The target is a bacterial acyl carrier protein: MADKLTRDTLKAHLFEVFQKHAQGKVTVTESSHITGDLGVDSLAVMEIVAELEDRYDMSFPDEELPKIRTVGDVIATLAKRLEADGRLA

The starting antibody Fv, numbered sequentially along each chain, is: VH: EVQLVQSGAEVKKPGESLRISCKGSGYSFSRYSIEWVRQMPGKGLEWMGDISFKDLEKNYSPSFQGHVTISADKSISTAYLQWSSLKASDTAMYYCARALRMGSYIITYWGQGTLVTVSS VL: DIVMTQTPLSLPVTPGEPASISCKSSQSLFDEEENKNYLTWYLQKPGQSPQLLIYWASNRVSGVPDRFSGSGSGTDFTLKISRVEAEDVGVYYCQNSLTVPITFGQGTKLEIK

All structures and binding changes here are computational predictions, not measurements.

What happens with heavy-chain Y32L + light-chain Y55K? This candidate is far less likely to bind, by the model, and has no reliable pose. Y32 only grazes the target, whereas Y55 packs and hydrogen-bonds along target D41, S42 and L43. Lysine may suit that partly greasy patch poorly, but either replacement could be responsible.

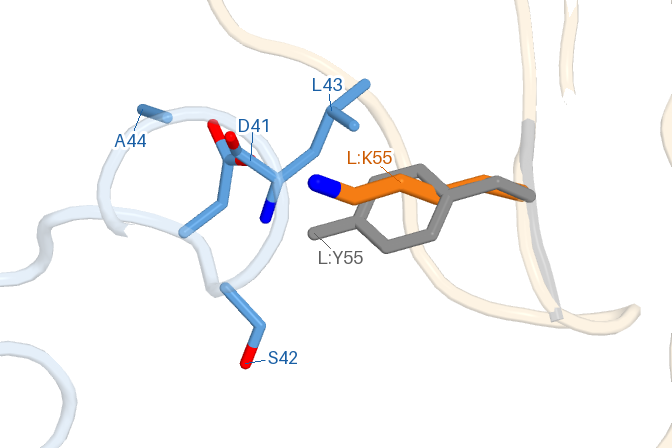
Light-chain Y55K is overlaid on the earlier pose near target D41, S42 and L43, with the old side chain gray, the new one orange and target residues blue. Only one of the repeated predictions is pictured each time, with dashes for its possible hydrogen bonds; the text counts only contacts that most of the models share.

How does heavy-chain R31W fare? The model finds it far less likely to bind and cannot place it confidently. R31, in CDR-H1, forms salt bridges with target E53 and D62 and a hydrogen bond to the target F60 backbone. Tryptophan is bulky and neutral, so it presumably cannot satisfy those acids.

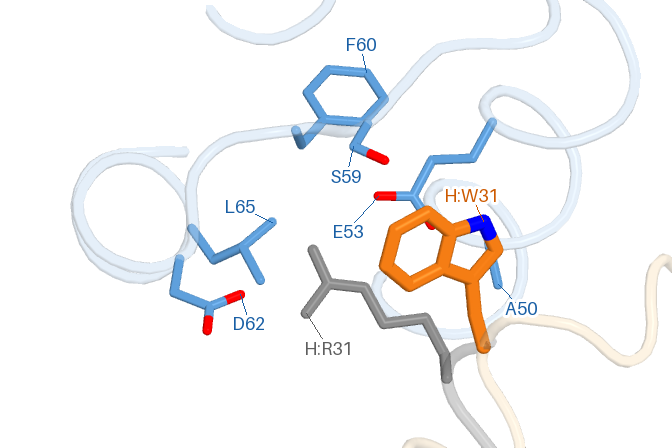
Heavy-chain R31W is overlaid on the earlier pose near target E53, F60 and D62.

What about the neighboring heavy-chain F29I? Binding is predicted to be far less likely, with no dependable pose. F29 has no steady target contact, so contacts do not explain this. Its ring may support the loop from within.

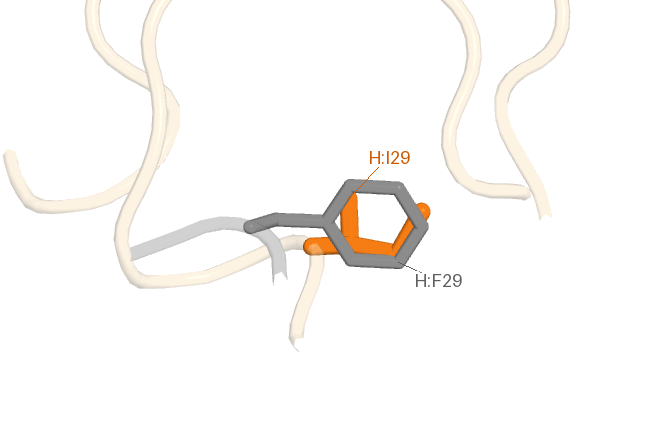
Heavy-chain F29I is overlaid on the earlier pose, with no target residue close enough to draw.

What does heavy-chain S28P do? It too is far less likely to bind, by the model, and the pose is uncertain. S28 rests against A50 and D54 on a target helix. Proline removes a hydroxyl and constrains the backbone, which may spoil that close approach.

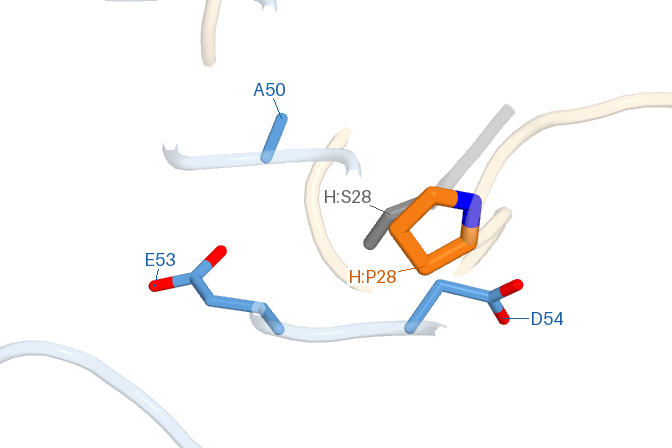
Heavy-chain S28P is overlaid on the earlier pose near target A50, E53 and D54.

How does heavy-chain M102F + light-chain E33K compare? This candidate is more likely to bind, by the model, and becomes the best design so far. In CDR-H3, F102 keeps methionine's packing against target M46 and L65 and adds V49, plausibly because a broad ring covers more of this hydrophobic patch. Heavy-chain S30 also gains a hydrogen bond to target E53. Light-chain position 33 makes no steady contact either way, though lysine could complement the acidic target from a distance. The credit cannot be divided.

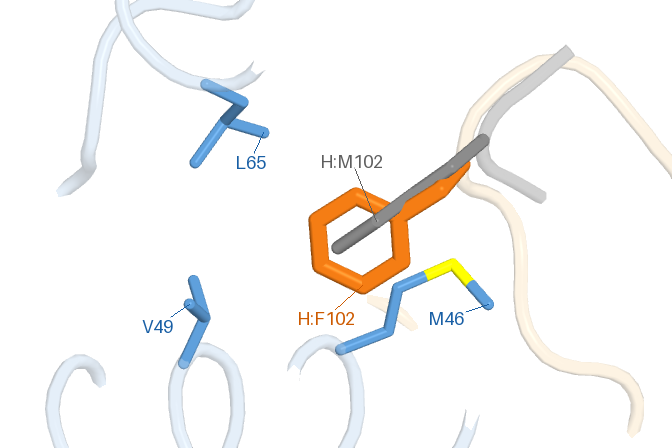
Heavy-chain M102F is shown with target M46, V49 and L65.

With both carried forward, what does light-chain E34L change? The modelled likelihood of binding stays about the same, and the replacement is not kept. E34 has no steady contact, and leucine merely brushes target P66, suggesting a peripheral position. New contacts from heavy-chain S30 to target D54 and heavy-chain F102 to target A50 bring no clear benefit.

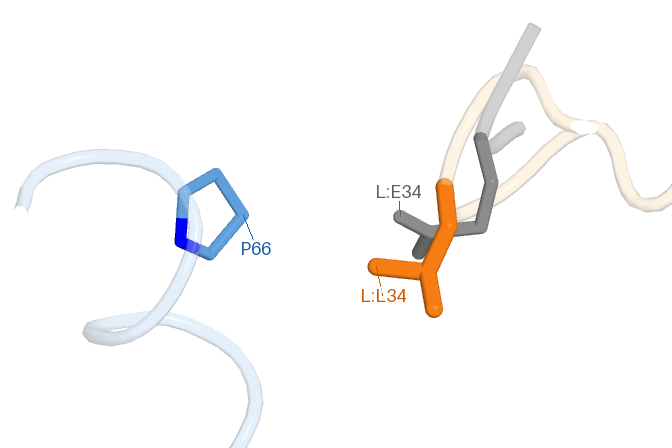
Light-chain E34L is shown with target P66.

How does heavy-chain F29I behave in this background? Again it is far less likely to bind, by the model, and lacks a reliable pose. F29 still has no steady target contact, so a role in shaping the loop remains a plausible guess.

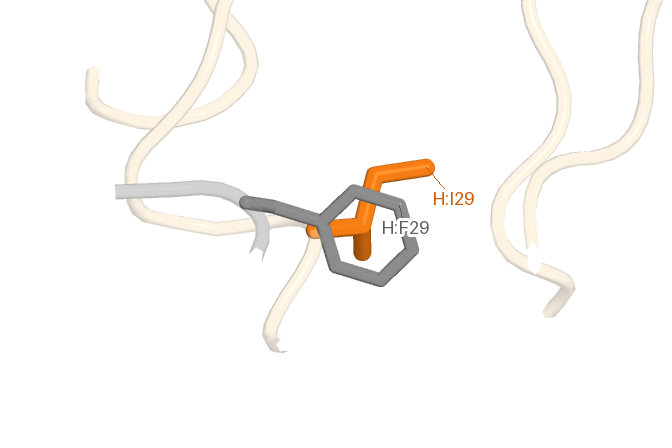
Heavy-chain F29I is overlaid on the pose of the best design so far, with no target residue within drawing range.

What follows from heavy-chain S28H + F102L? The model rates the pair far less likely to bind and settles on no pose. S28 now hydrogen-bonds to the target A50 backbone, where histidine may be too large. Leucine may also cover target M46, V49 and L65 less fully than phenylalanine. Either could matter.

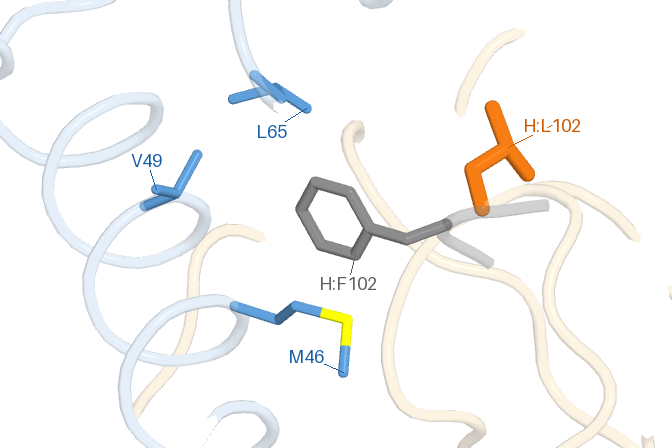
Heavy-chain F102L is overlaid on the earlier pose near target M46, V49 and L65.

And heavy-chain S28N alone? It is far less likely to bind, by the model, with no trustworthy pose. Asparagine can form hydrogen bonds too, so polarity alone seems insufficient. The spot against target A50 and D54 probably suits serine's small size.

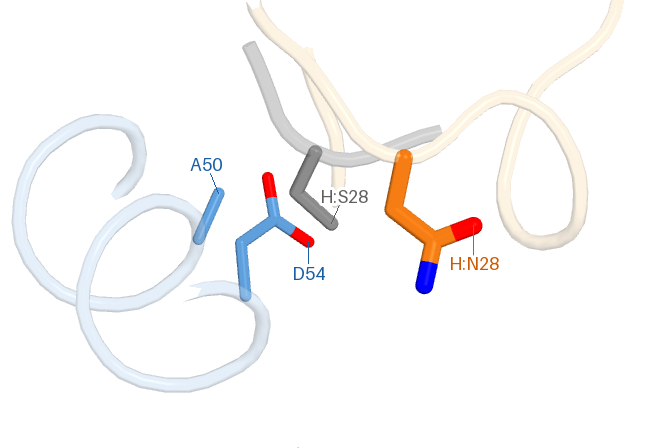
Heavy-chain S28N is shown with target A50 and D54.

Where does heavy-chain R31F + L100I lead? The prediction is that it is less likely to bind. The pose shifts, and F31 only skims target D57 and M58, while heavy-chain R101 takes over the salt bridges to target E53 and D62. I100 adds target L43 and E47 to leucine's contact with M46, but heavy-chain F102 loses target M46 and V49. The acids apparently recruit another arginine at the expense of hydrophobic packing.

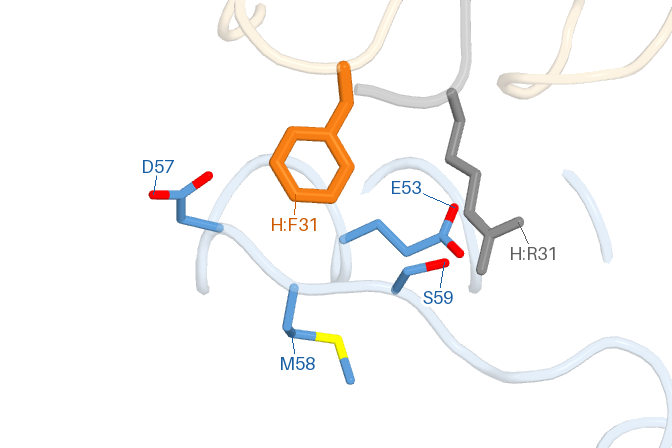
Heavy-chain R31F is shown near target E53, D57, M58 and S59, with the old binder overlaid on the new pose.

What comes of heavy-chain S30R + light-chain Y55F? It is about as likely to bind, by the model, so neither replacement is kept. R30 trades serine's hydrogen bond to target E53 for packing, a salt bridge with target D57 and hydrogen bonds to target M58 and S59. F55 still packs against target S42 and L43 but, lacking a hydroxyl, loses the hydrogen bonds to their backbone. The effects may cancel, or both may be small.

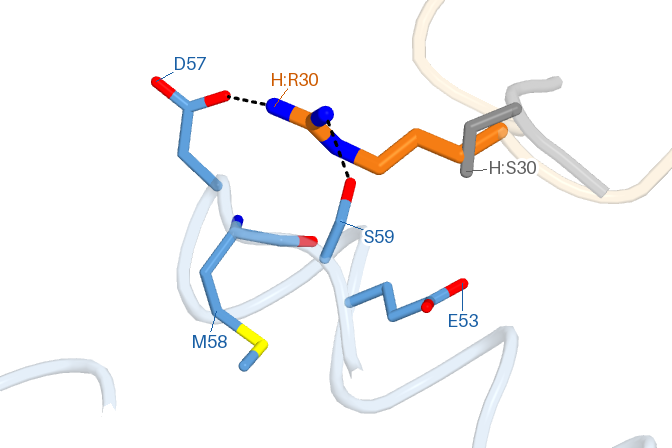
Heavy-chain S30R is shown with target E53, D57, M58 and S59.

How about heavy-chain S28R + R31H? By the model, this candidate is less likely to bind. The pose shifts, with R28 reaching target D57 and M58 instead of A50 and D54, and H31 making just a hydrogen bond to target S59. Heavy-chain R101 again pairs with target E53 and D62, while heavy-chain F102 loses target V49. Where the positive charge sits seems to matter.

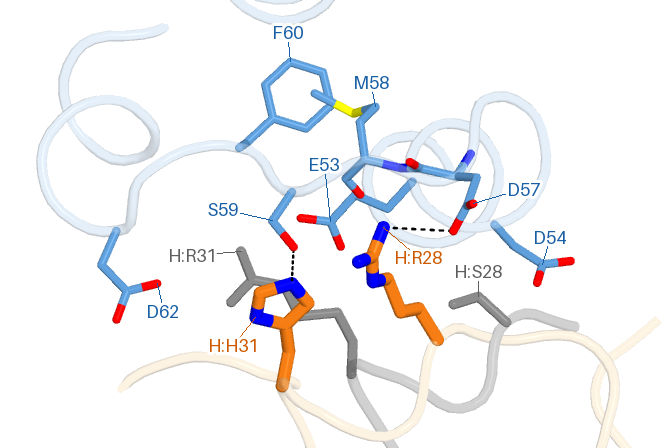
Heavy-chain S28R + R31H is shown with target E53, D54, D57, S59 and D62.

What effect does heavy-chain S30Q have? The predicted likelihood of binding is essentially unchanged, and serine stays. Glutamine exchanges the hydrogen bond to target E53 for bonds to target S59 and the M58 backbone. This position appears to accept polar side chains of different lengths.

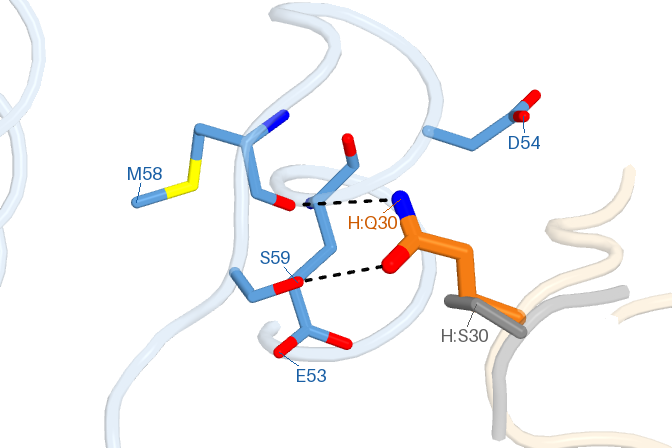
Heavy-chain S30Q is shown with target E53, M58 and S59.

What does heavy-chain R31W do to the best design so far? Once more the model finds it far less likely to bind, with no clear pose. The improved background evidently cannot make up for losing arginine, probably because of its salt bridges to target E53 and D62.

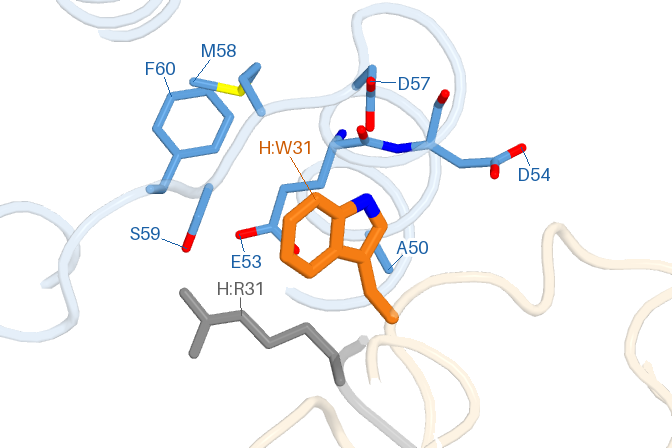
Heavy-chain R31W is overlaid on the earlier pose near target A50, E53 and F60.

How does heavy-chain Y32S + light-chain Y55L turn out? It is more likely to bind, by the model, and becomes the best design so far. S32 gives up tyrosine's packing on target A50, and L55 retains only a contact with target L43. Yet heavy-chain S28 gains a hydrogen bond to the target E51 backbone, and the backbones of heavy-chain F29 and S30 bond to target D54. Removing bulk may let CDR-H1 settle against the helix, although this pair alone cannot show which replacement helps.

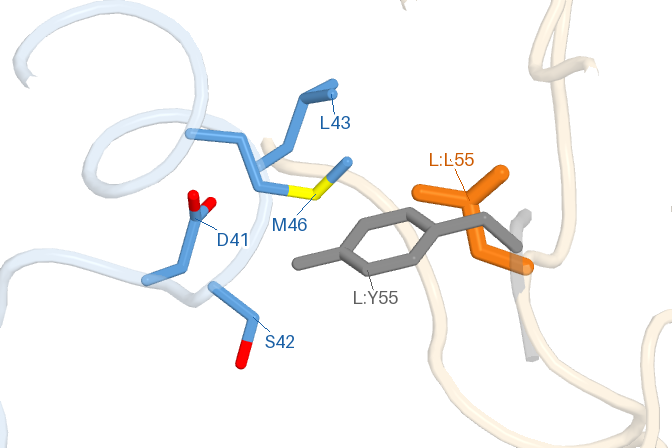
Light-chain Y55L is shown with target S42, L43 and M46.

Carrying both forward, what happens with heavy-chain R31S? The model judges it far less likely to bind. Serine still touches target A50 and hydrogen-bonds to target E53, but both salt bridges and the bond to target F60 disappear. Heavy-chain S28, F29 and S30 lose hydrogen bonds too. Since small and large substitutes both fare poorly, arginine's charge and reach probably anchor the loop.

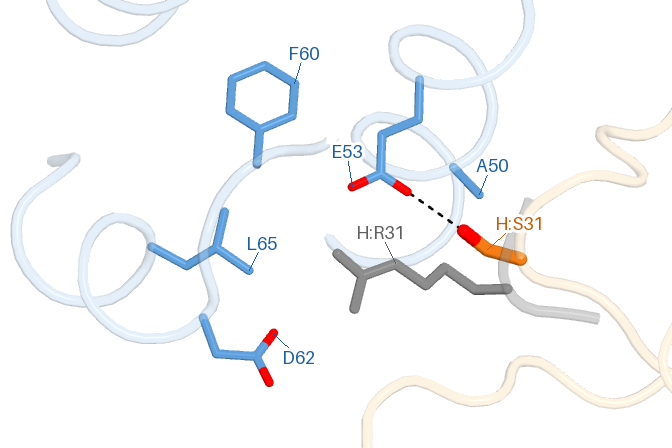
Heavy-chain R31S is shown with target A50, E53, F60 and D62.

What does light-chain L55Y do? This candidate is more likely to bind, by the model, and is now the best design so far. The restored framework tyrosine packs against target S42 as well as L43 and hydrogen-bonds to the L43 backbone, which leucine's side chain cannot do. Light-chain V61 also meets target L43. With tyrosine back, heavy-chain Y32S is isolated as the helpful half of the earlier pair.

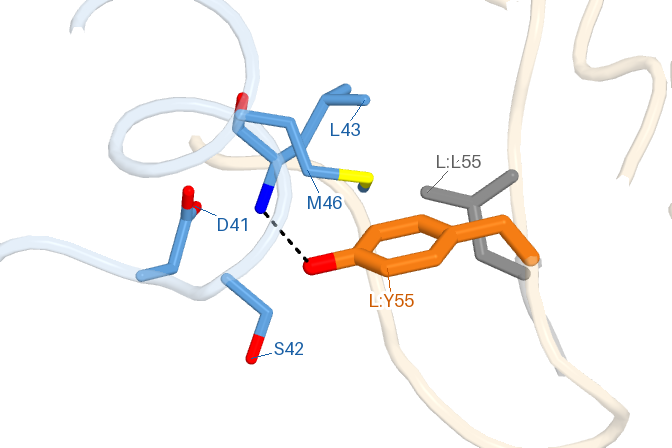
Light-chain L55Y is shown with target S42, L43 and M46.

How does heavy-chain S32Y + light-chain K33E fare? It is far less likely to bind, by the model, and is not kept. Y32 regains target A50, but heavy-chain S28 loses its bond to target E51, heavy-chain S30 loses target A50 and heavy-chain L100 loses target E47. This fits the idea that the ring crowds the interface. Light-chain E33 makes no steady contact, so any cost from its charge remains unresolved.

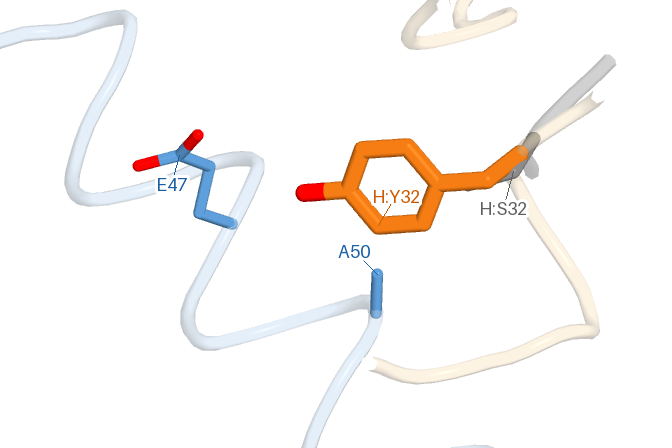
Heavy-chain S32Y is shown with target E47 and A50.

The best design overall carries heavy-chain Y32S + M102F + light-chain E33K. It is predicted to be far more likely to bind than the starting antibody, with moderate confidence in its interface. Its sequence is: VH: EVQLVQSGAEVKKPGESLRISCKGSGYSFSRSSIEWVRQMPGKGLEWMGDISFKDLEKNYSPSFQGHVTISADKSISTAYLQWSSLKASDTAMYYCARALRFGSYIITYWGQGTLVTVSS VL: DIVMTQTPLSLPVTPGEPASISCKSSQSLFDEKENKNYLTWYLQKPGQSPQLLIYWASNRVSGVPDRFSGSGSGTDFTLKISRVEAEDVGVYYCQNSLTVPITFGQGTKLEIK

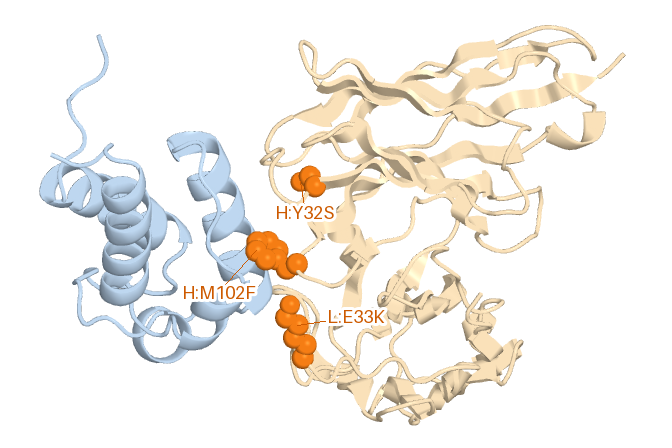
The final complex shows the target in pale blue, the binder in pale orange and the side chains that differ from the start as orange spheres.

For this target, the predictions favor positive charge placed precisely against its acids: heavy-chain R31 at target E53 and D62, with the untested heavy-chain R98 at target E47. The hydrophobic patch of target M46, V49 and L65 suits an aromatic ring at heavy-chain 102, flanked by heavy-chain L100 and light-chain W56. Light-chain Y55 supplies both a ring and a hydroxyl at target S42 and L43. Small serines at heavy-chain 28 and 32 appear to let CDR-H1 lie close to the helix bearing target A50 and D54, while heavy-chain 30 tolerates varied polar residues. The predictions argue against replacing heavy-chain R31 or F29, adding bulk at heavy-chain 28 or 32, and assuming that an extra contact always helps.